User: The target is a LysM domain-containing protein, with this sequence: MGNYIVADGDNLWSISGQGSVYGNPYQWPLIFKNNSSKIKDADLIYPGQTFDIPKASDAEIAAAVEHAKTRGAWVIGEVEASDLNYLAQ

The starting minibinder is: QLKILKKNEISFDISVDGKKYGVKLERIVFEDDSALVFTLTDKDKGGGTRTNIFKVEEADKFYKAIGMSEEEVFSKEFAEKLKEKVAEFLKNQ

The predicted pose of the binder on its target:
């Protein structure tokens, strides 16, 4: 577990892909879910935000990767229903 | 760790009605998958970064991927400028 401070140009995909974080960009939903009080739209984050980087079980990782791969393209500025369903799990 | 086999990107700024946006488009190839990552950064102080990820074969969903909603700040002119840049990037892959 650690903290990540969002830099200019960062997005959840690129953060998740860093070797110091998860080394796998498809794990970005783990960050989204653990920080859902700060992240209202998974597509939009801001420099200076601080996210907690959770440790996750194999089951949680599998669910996150499945969500990332099945979510599909989405409209910028709108909250996706599949994200709300993922958060409820 | 997920292995990247190939990565190409283009970055540029676009100005519409006096507002500046940073755009990054990345094509990333993994062993069994590929992703096209579109990133839009509002360059005003405190502005956020928006991102859309889709498969390369879904590039025709470009309009949806760049967030062209009926109420958004992005004008038709802005969308057309982005389409030209994205088309050029995909053509050169």
């Amino acid at each position: 577990m650690g903290n990540y401070i969002v830099a200019d140009g960062d997005n959840l995909w690129s953060i998740s892909g860093q070797g110091s974080v998860y080394g796998n960009p498809y794990q970005w939903p783990l960050i989204f879910k653990n920080n859902s009080s700060k992240i209202k739209d998974a597509d939009l984050i801001y420099p200076g935000q601080t996210f907690d980087i959770p440790k996750a079980s194999d089951a949680e990782i599998a669910a996150a990767v499945e969500h990332a791969k099945t979510r599909g393209a989405w409209v910028i500025g709108e909250v996706e229903a599949s994200d709300l369903n993922y958060l409820a799990q | 760790q997920l292995k990247i086999l190939k990565k190409n990107e283009i970055s540029f700024d676009i100005s519409v009605d006096g507002k500046k946006y940073g755009v990054k488009l990345e094509r990333i190839v993994f062993e069994d998958d590929s992703a096209l990552v579109f990133t839009l950064t509002d360059k005003d102080k405190g502005g956020g970064t928006r991102t859309n990820i889709f498969k390369v074969e879904e590039a025709d969903k470009f309009y949806k991927a760049i967030g062209m909603s009926e109420e958004e700040v992005f004008s038709k002119e802005f969308a057309e400028k982005l389409k030209e840049k994205v088309a050029e990037f995909l053509k050169n892959q």

Expert: All structures and binding outcomes here are computed predictions, not measurements.

User: What does D33N+N52T do to the binder?

Expert: Binder Asp33, in a loop, hydrogen-bonds to target Tyr26, while Asn52, on the binder's fourth strand, rests against target Trp74 and hydrogen-bonds to its backbone. The mutant is predicted to bind about as tightly, so the starting design remains the current lead. Asn33 keeps its bond and Thr52 keeps only the packing, suggesting that the bond to Trp74 is dispensable.

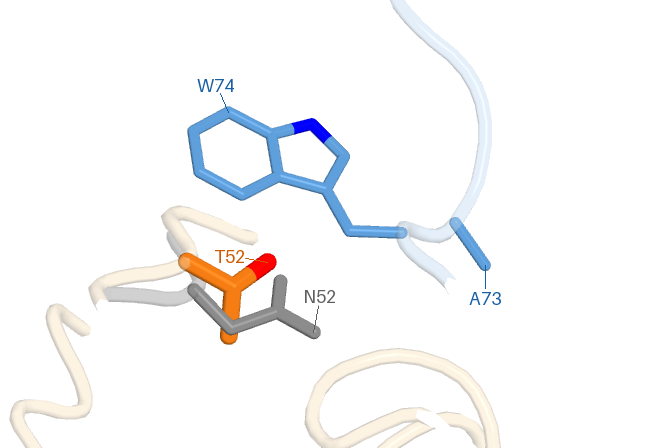
N52T beside target Ala73 and Trp74, with the old side chain gray, the new one orange and target residues blue. These views use one predicted model apiece and draw its polar contacts as dashes; the discussion ignores those that don't recur across predictions.

User: What about I53L?

Expert: Ile53, on the same binder strand, lies against target Trp13 and Trp74. Leucine is predicted to weaken binding. It reaches only Trp13, and binder Arg50 loses its salt bridge to target Asp41. A beta-branched side chain, which forks next to the backbone, may suit this strand better.

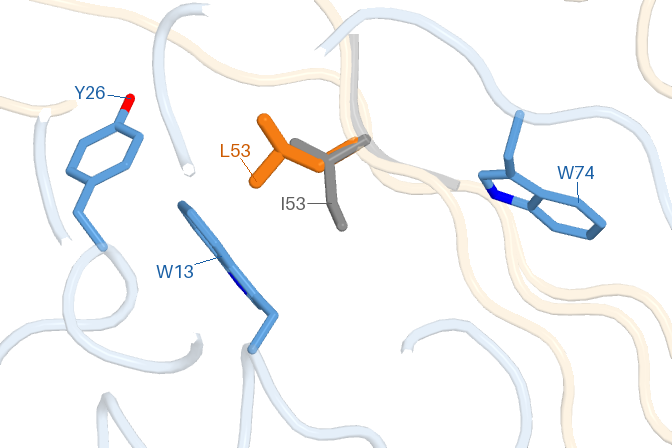
I53L with target Trp13, Tyr26 and Trp74.

User: And D33M?

Expert: This replaces the binder aspartate that hydrogen-bonds to target Tyr26. The mutant is expected to be a much weaker binder, and no reliable bound arrangement emerges. Since asparagine is tolerated, the position probably needs a short polar side chain more than a charge.

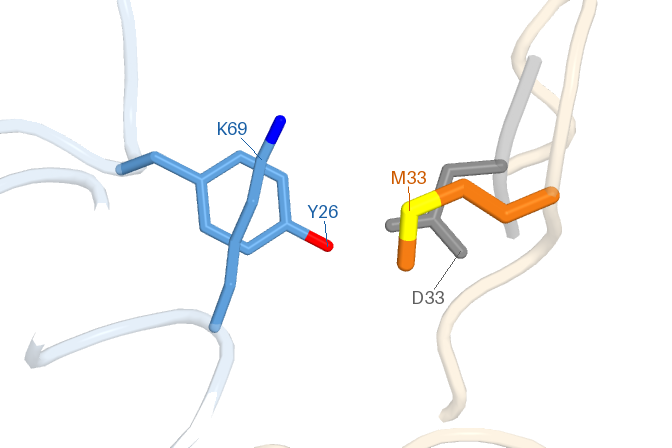
D33M with target Tyr26 and Lys69.

User: How does G47T+I53F fare?

Expert: Binder Gly47, in a loop, grazes target Tyr46 and Pro47, and binder Ile53 meets target Trp13 and Trp74. This mutant is predicted to bind more weakly. Thr47 stays peripheral, Phe53 trades Trp74 for target Trp28, and binder Phe38 picks up Trp74. Losing beta-branching at 53 could again be the cost, though the mutations are not separated.

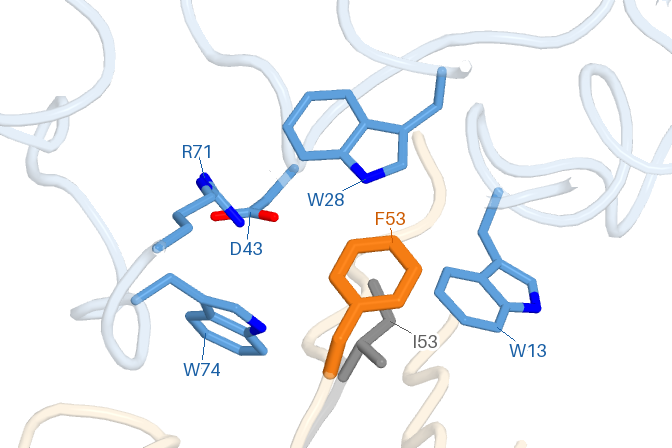
I53F among target Trp13, Trp28 and Trp74.

User: What happens with G67F?

Expert: Gly67, in the binder's first helix, has no lasting contact with the target. Predicted binding is essentially unchanged. Binder Asn52 gains a hydrogen bond to target Trp74, but the new ring finds no partner, which probably explains why it adds nothing.

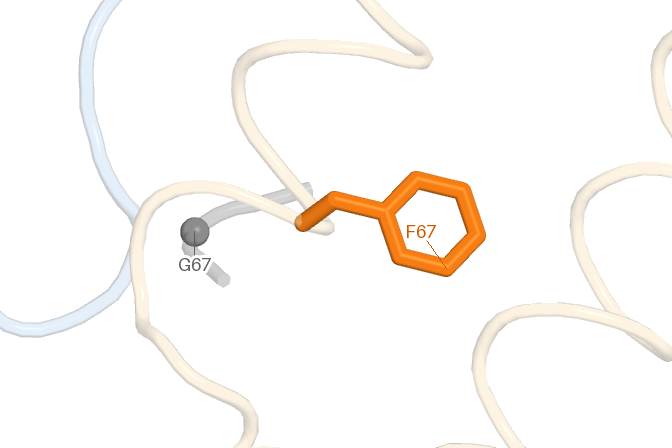
G67F, with the old binder laid onto the new pose and no target residue near enough to draw.

User: And T49I+A65K?

Expert: Binder Thr49, on the fourth strand, touches target Gly9 and Asp10 and pairs backbones with target Ile45. Ala65, in the binder's helix, skims target Trp74 and Ile76. The mutant is expected to be a comparable binder and is not kept. Ile49 adds target Pro47, while Lys65 lies along target Ala73, Trp74 and Val75 and hydrogen-bonds to the Ala73 backbone. Extra contacts need not mean tighter predicted binding.

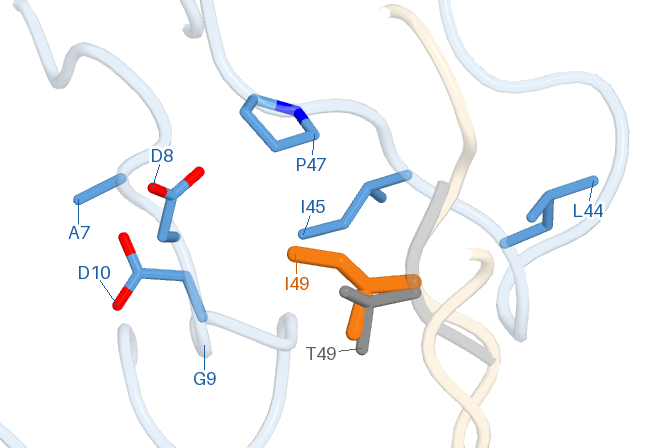
T49I near target Gly9, Asp10, Ile45 and Pro47.

User: What does A35L+R50S do?

Expert: Binder Ala35, in a loop, sits against target Trp13. Binder Arg50, on the fourth strand, forms a salt bridge with target Asp41 and touches target Leu44 and Ile76. The pair is predicted to weaken binding greatly, leaving no dependable model of the complex. Crowding at Trp13, the lost positive charge, or both could be responsible.

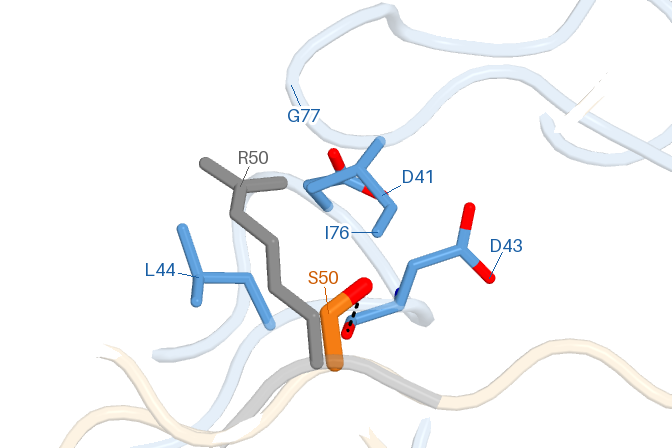
R50S with target Asp41, Asp43, Leu44 and Ile76.

User: How about I28A+T51Y?

Expert: Ile28, on the binder's second strand, touches target Trp13. Thr51, on its fourth, hydrogen-bonds to target Asn11 and pairs backbones with target Asp43. The mutant is predicted to bind about as tightly as the current lead, which stays. Ala28 loses contact, while Tyr51 spreads onto target Leu12, Trp13 and Trp74. A loss and a gain may be cancelling.

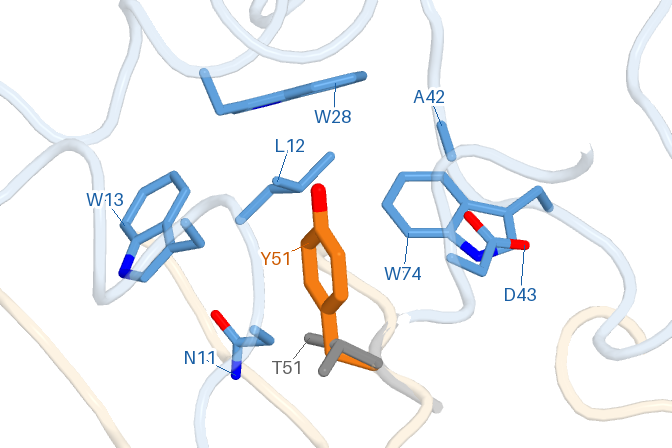
T51Y among target Asn11, Leu12, Trp13, Asp43 and Trp74.

User: And T51F?

Expert: Binder Thr51, the hydrogen-bond partner of target Asn11, now changes alone. The mutant is predicted to bind more tightly and becomes the current lead. Phe51 keeps the backbone pairing and nestles among target Asn11, Leu12, Trp13, Trp28 and Asp43. Burying a ring beside the tryptophans likely outweighs the lost side-chain bond.

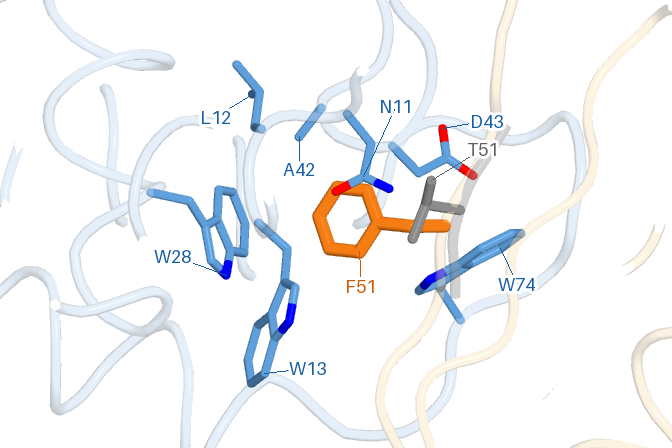
T51F among target Asn11, Leu12, Trp13, Trp28 and Asp43.

User: What does I53T+K61E do from there?

Expert: Binder Ile53 now touches only target Trp13, and Lys61, in the binder's helix, has no stable target partner. Together the mutations are predicted to strengthen binding, and both carry forward. Thr53 stays on Trp13, Glu61 brushes target Ala73, and binder Phe51 loses target Leu12. These contacts do not explain the gain, although threonine does preserve beta-branching.

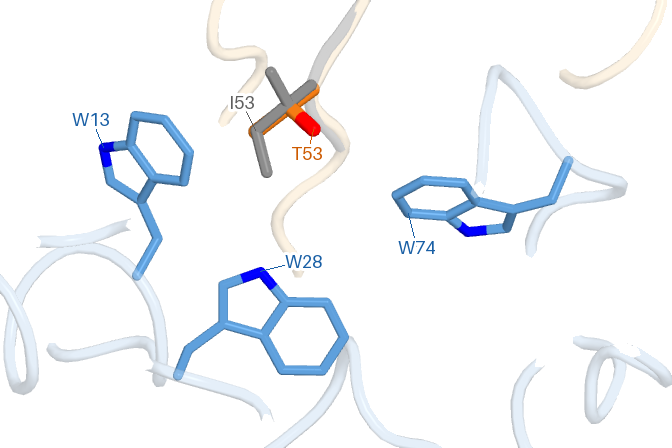
I53T with target Trp13, Trp28 and Trp74.

User: What about R50H+E61R?

Expert: In the current lead, binder Arg50 forms salt bridges with target Asp41 and Asp43, while binder Glu61 just reaches target Ala73. A weaker binder is expected. His50 retains target Leu44 and Ile76 but neither bridge, Arg61 makes no lasting contact, and binder Ile66, Ser69 and Phe74 let go of Ile76. The lost charge pairing is a plausible cause, since histidine is shorter and mostly neutral.

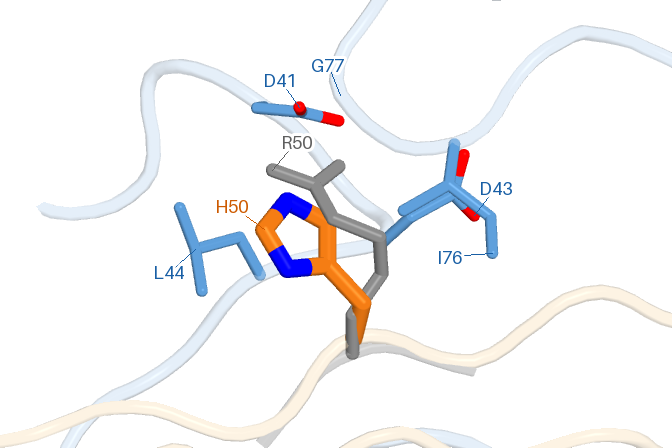
R50H with target Asp41, Asp43, Leu44 and Ile76.

User: And R50H+F51M?

Expert: Binder Arg50 pairs with those aspartates, and binder Phe51 lies against target Asn11, Trp13, Trp28 and Asp43. This mutant is predicted to bind far more weakly. The salt bridges vanish again, and Met51 no longer packs against Trp28 or Asp43. The drop exceeds that of the previous His50 mutant, hinting that a flexible chain is a poor substitute for the ring.

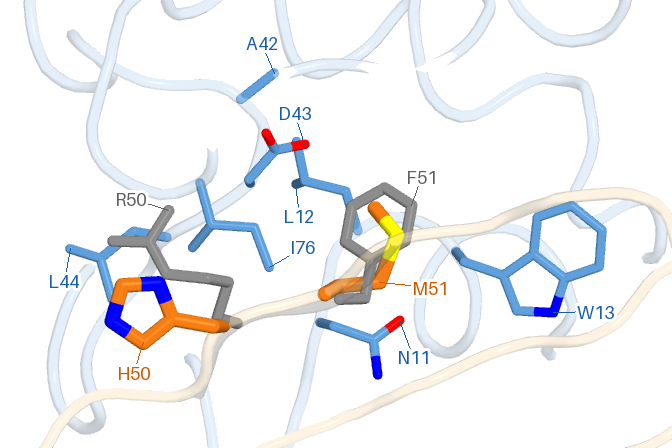
R50H+F51M near target Asn11, Trp13, Asp43, Leu44 and Ile76.

User: How does F62Y fare?

Expert: Phe62, in the binder's helix, lightly touches target Ala73 and Ile76. Adding a hydroxyl is predicted to weaken binding. Tyr62 has no persistent contact and binder Met68 loses target Val75, although binder Asn52 gains a hydrogen bond to target Trp74. The polar group may disturb how the helix sits against this target loop.

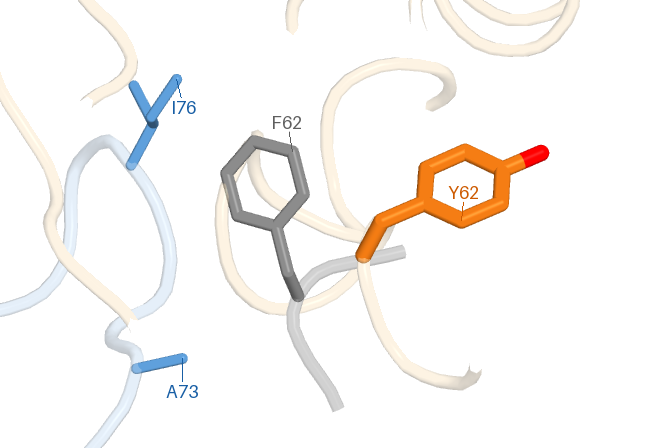
F62Y with target Ala73 and Ile76.

User: What happens with F30G+F51I?

Expert: Binder Phe30, in a loop, covers target Pro25 and Tyr26, and binder Phe51 sits by target Trp13 and Trp28. The result is expected to be a far weaker binder, and it cannot be placed on the target with confidence. Removing both rings probably strips away important packing, but their shares are unknown.

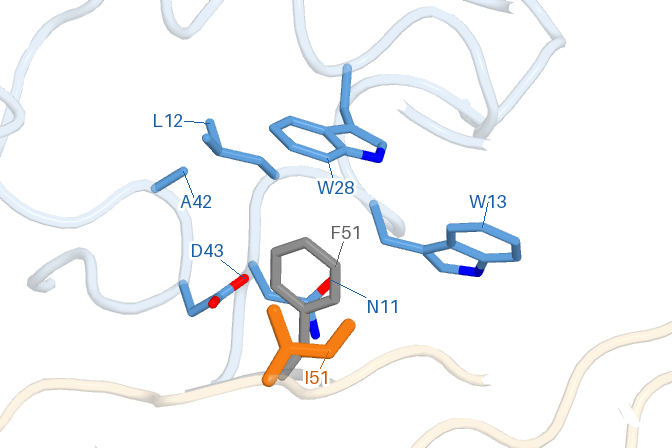
F51I among target Asn11, Trp13, Trp28 and Asp43.

User: And A35P+N52K?

Expert: Binder Ala35 touches target Trp13, and binder Asn52 touches target Trp74. The mutant is predicted to bind more tightly and takes over as the current lead. Pro35 stays on Trp13. Lys52 forms salt bridges with target Asp43 and Glu80 and meets target Ala73 and Ile76, despite the like charge of target Arg71 nearby. Binder Asp33 swaps a salt bridge with target Lys69 for its original bond to Tyr26. The new charge pairs may help, as may a loop stiffened by proline, but neither is isolated.

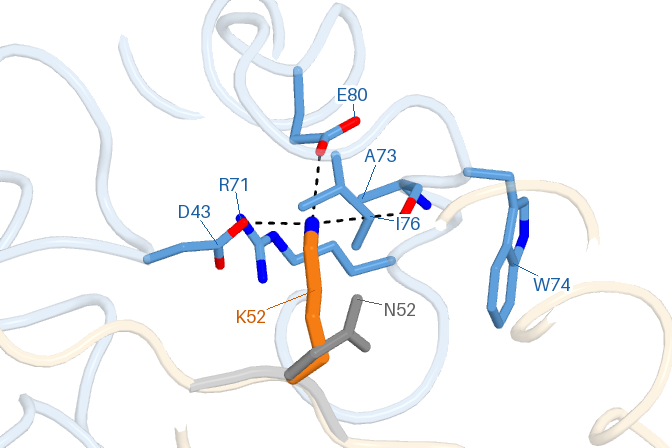
N52K with target Asp43, Arg71, Trp74 and Glu80.

User: What does F51S do?

Expert: Binder Phe51 still lies against target Asn11, Trp13, Trp28 and Asp43. Serine is predicted to weaken binding sharply. It keeps Asn11 and the backbone pairing but loses the tryptophans, and a new hydrogen bond from binder Thr39 to Asn11 does not compensate. This lone mutation points to the ring's packing as a major contributor.

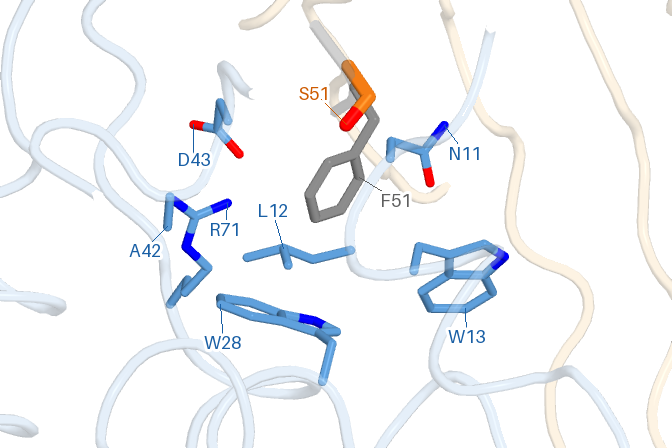
F51S among target Asn11, Trp13, Trp28 and Asp43.

User: How about K52R+A65F?

Expert: Binder Lys52 bridges target Asp43 and Glu80 while touching Ala73 and Ile76, and binder Ala65 now fits against target Trp74 and Ile76. The mutant is expected to be a weaker binder. Arg52 keeps the salt bridges without the packing, Phe65 finds no steady partner, and binder Ser69 loses its hydrogen bond to the Ile76 backbone. Either larger residue may spoil the fit against this loop.

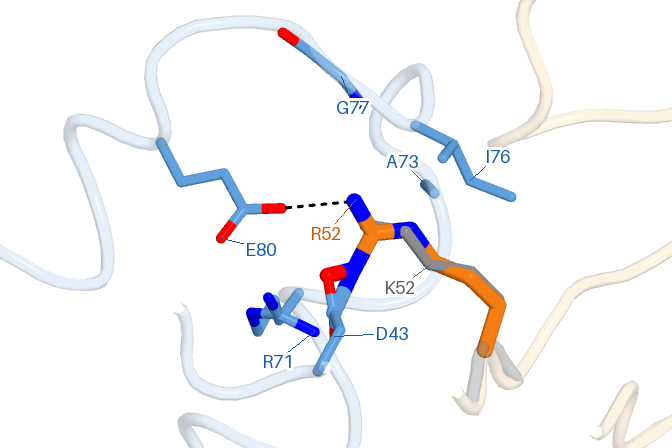
K52R with target Asp43, Arg71, Ile76 and Glu80.

User: Which design comes out best overall?

Expert: The current lead, carrying A35P+T51F+N52K+I53T+K61E, is predicted to bind far more tightly than the start, with a confidently modelled interface. Its sequence is: QLKILKKNEISFDISVDGKKYGVKLERIVFEDDSPLVFTLTDKDKGGGTRFKTFKVEEADEFYKAIGMSEEEVFSKEFAEKLKEKVAEFLKNQ

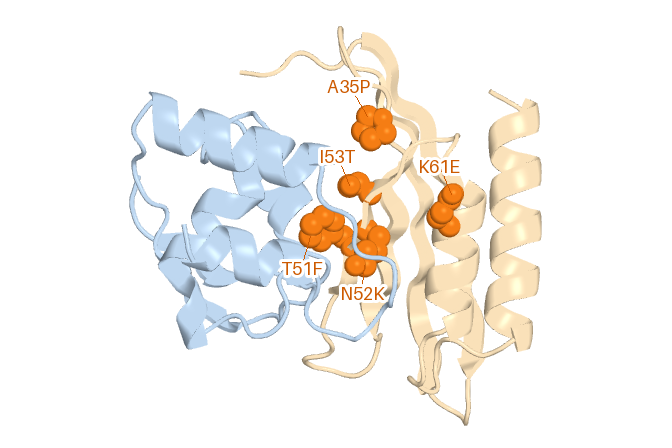
The whole final complex, with the target pale blue, the binder pale orange and side chains that differ from the start as orange spheres.

User: What does this target want from a binder?

Expert: The predictions favor a strand whose positions 49 and 51 pair backbones with target Ile45 and Asp43, with phenylalanine at 51 against target Trp13 and Trp28. They favor positive charges on either side: binder Arg50 for target Asp41, and binder Lys52 for target Asp43 and Glu80, though that evidence comes from paired mutations.

Around this strand, they favor a beta-branched binder residue at 53 and a compact one at 35 beside target Trp13, plus a short polar residue at 33 and probably a ring at 30 for target Tyr26. Binder Ala65, Ile66, Ser69 and Phe74 gather around target Ile76.

In the binder, the predictions argue against losing the ring at 51 or the charge at 50, and against methionine at 33, leucine or possibly phenylalanine at 53, and tyrosine at 62.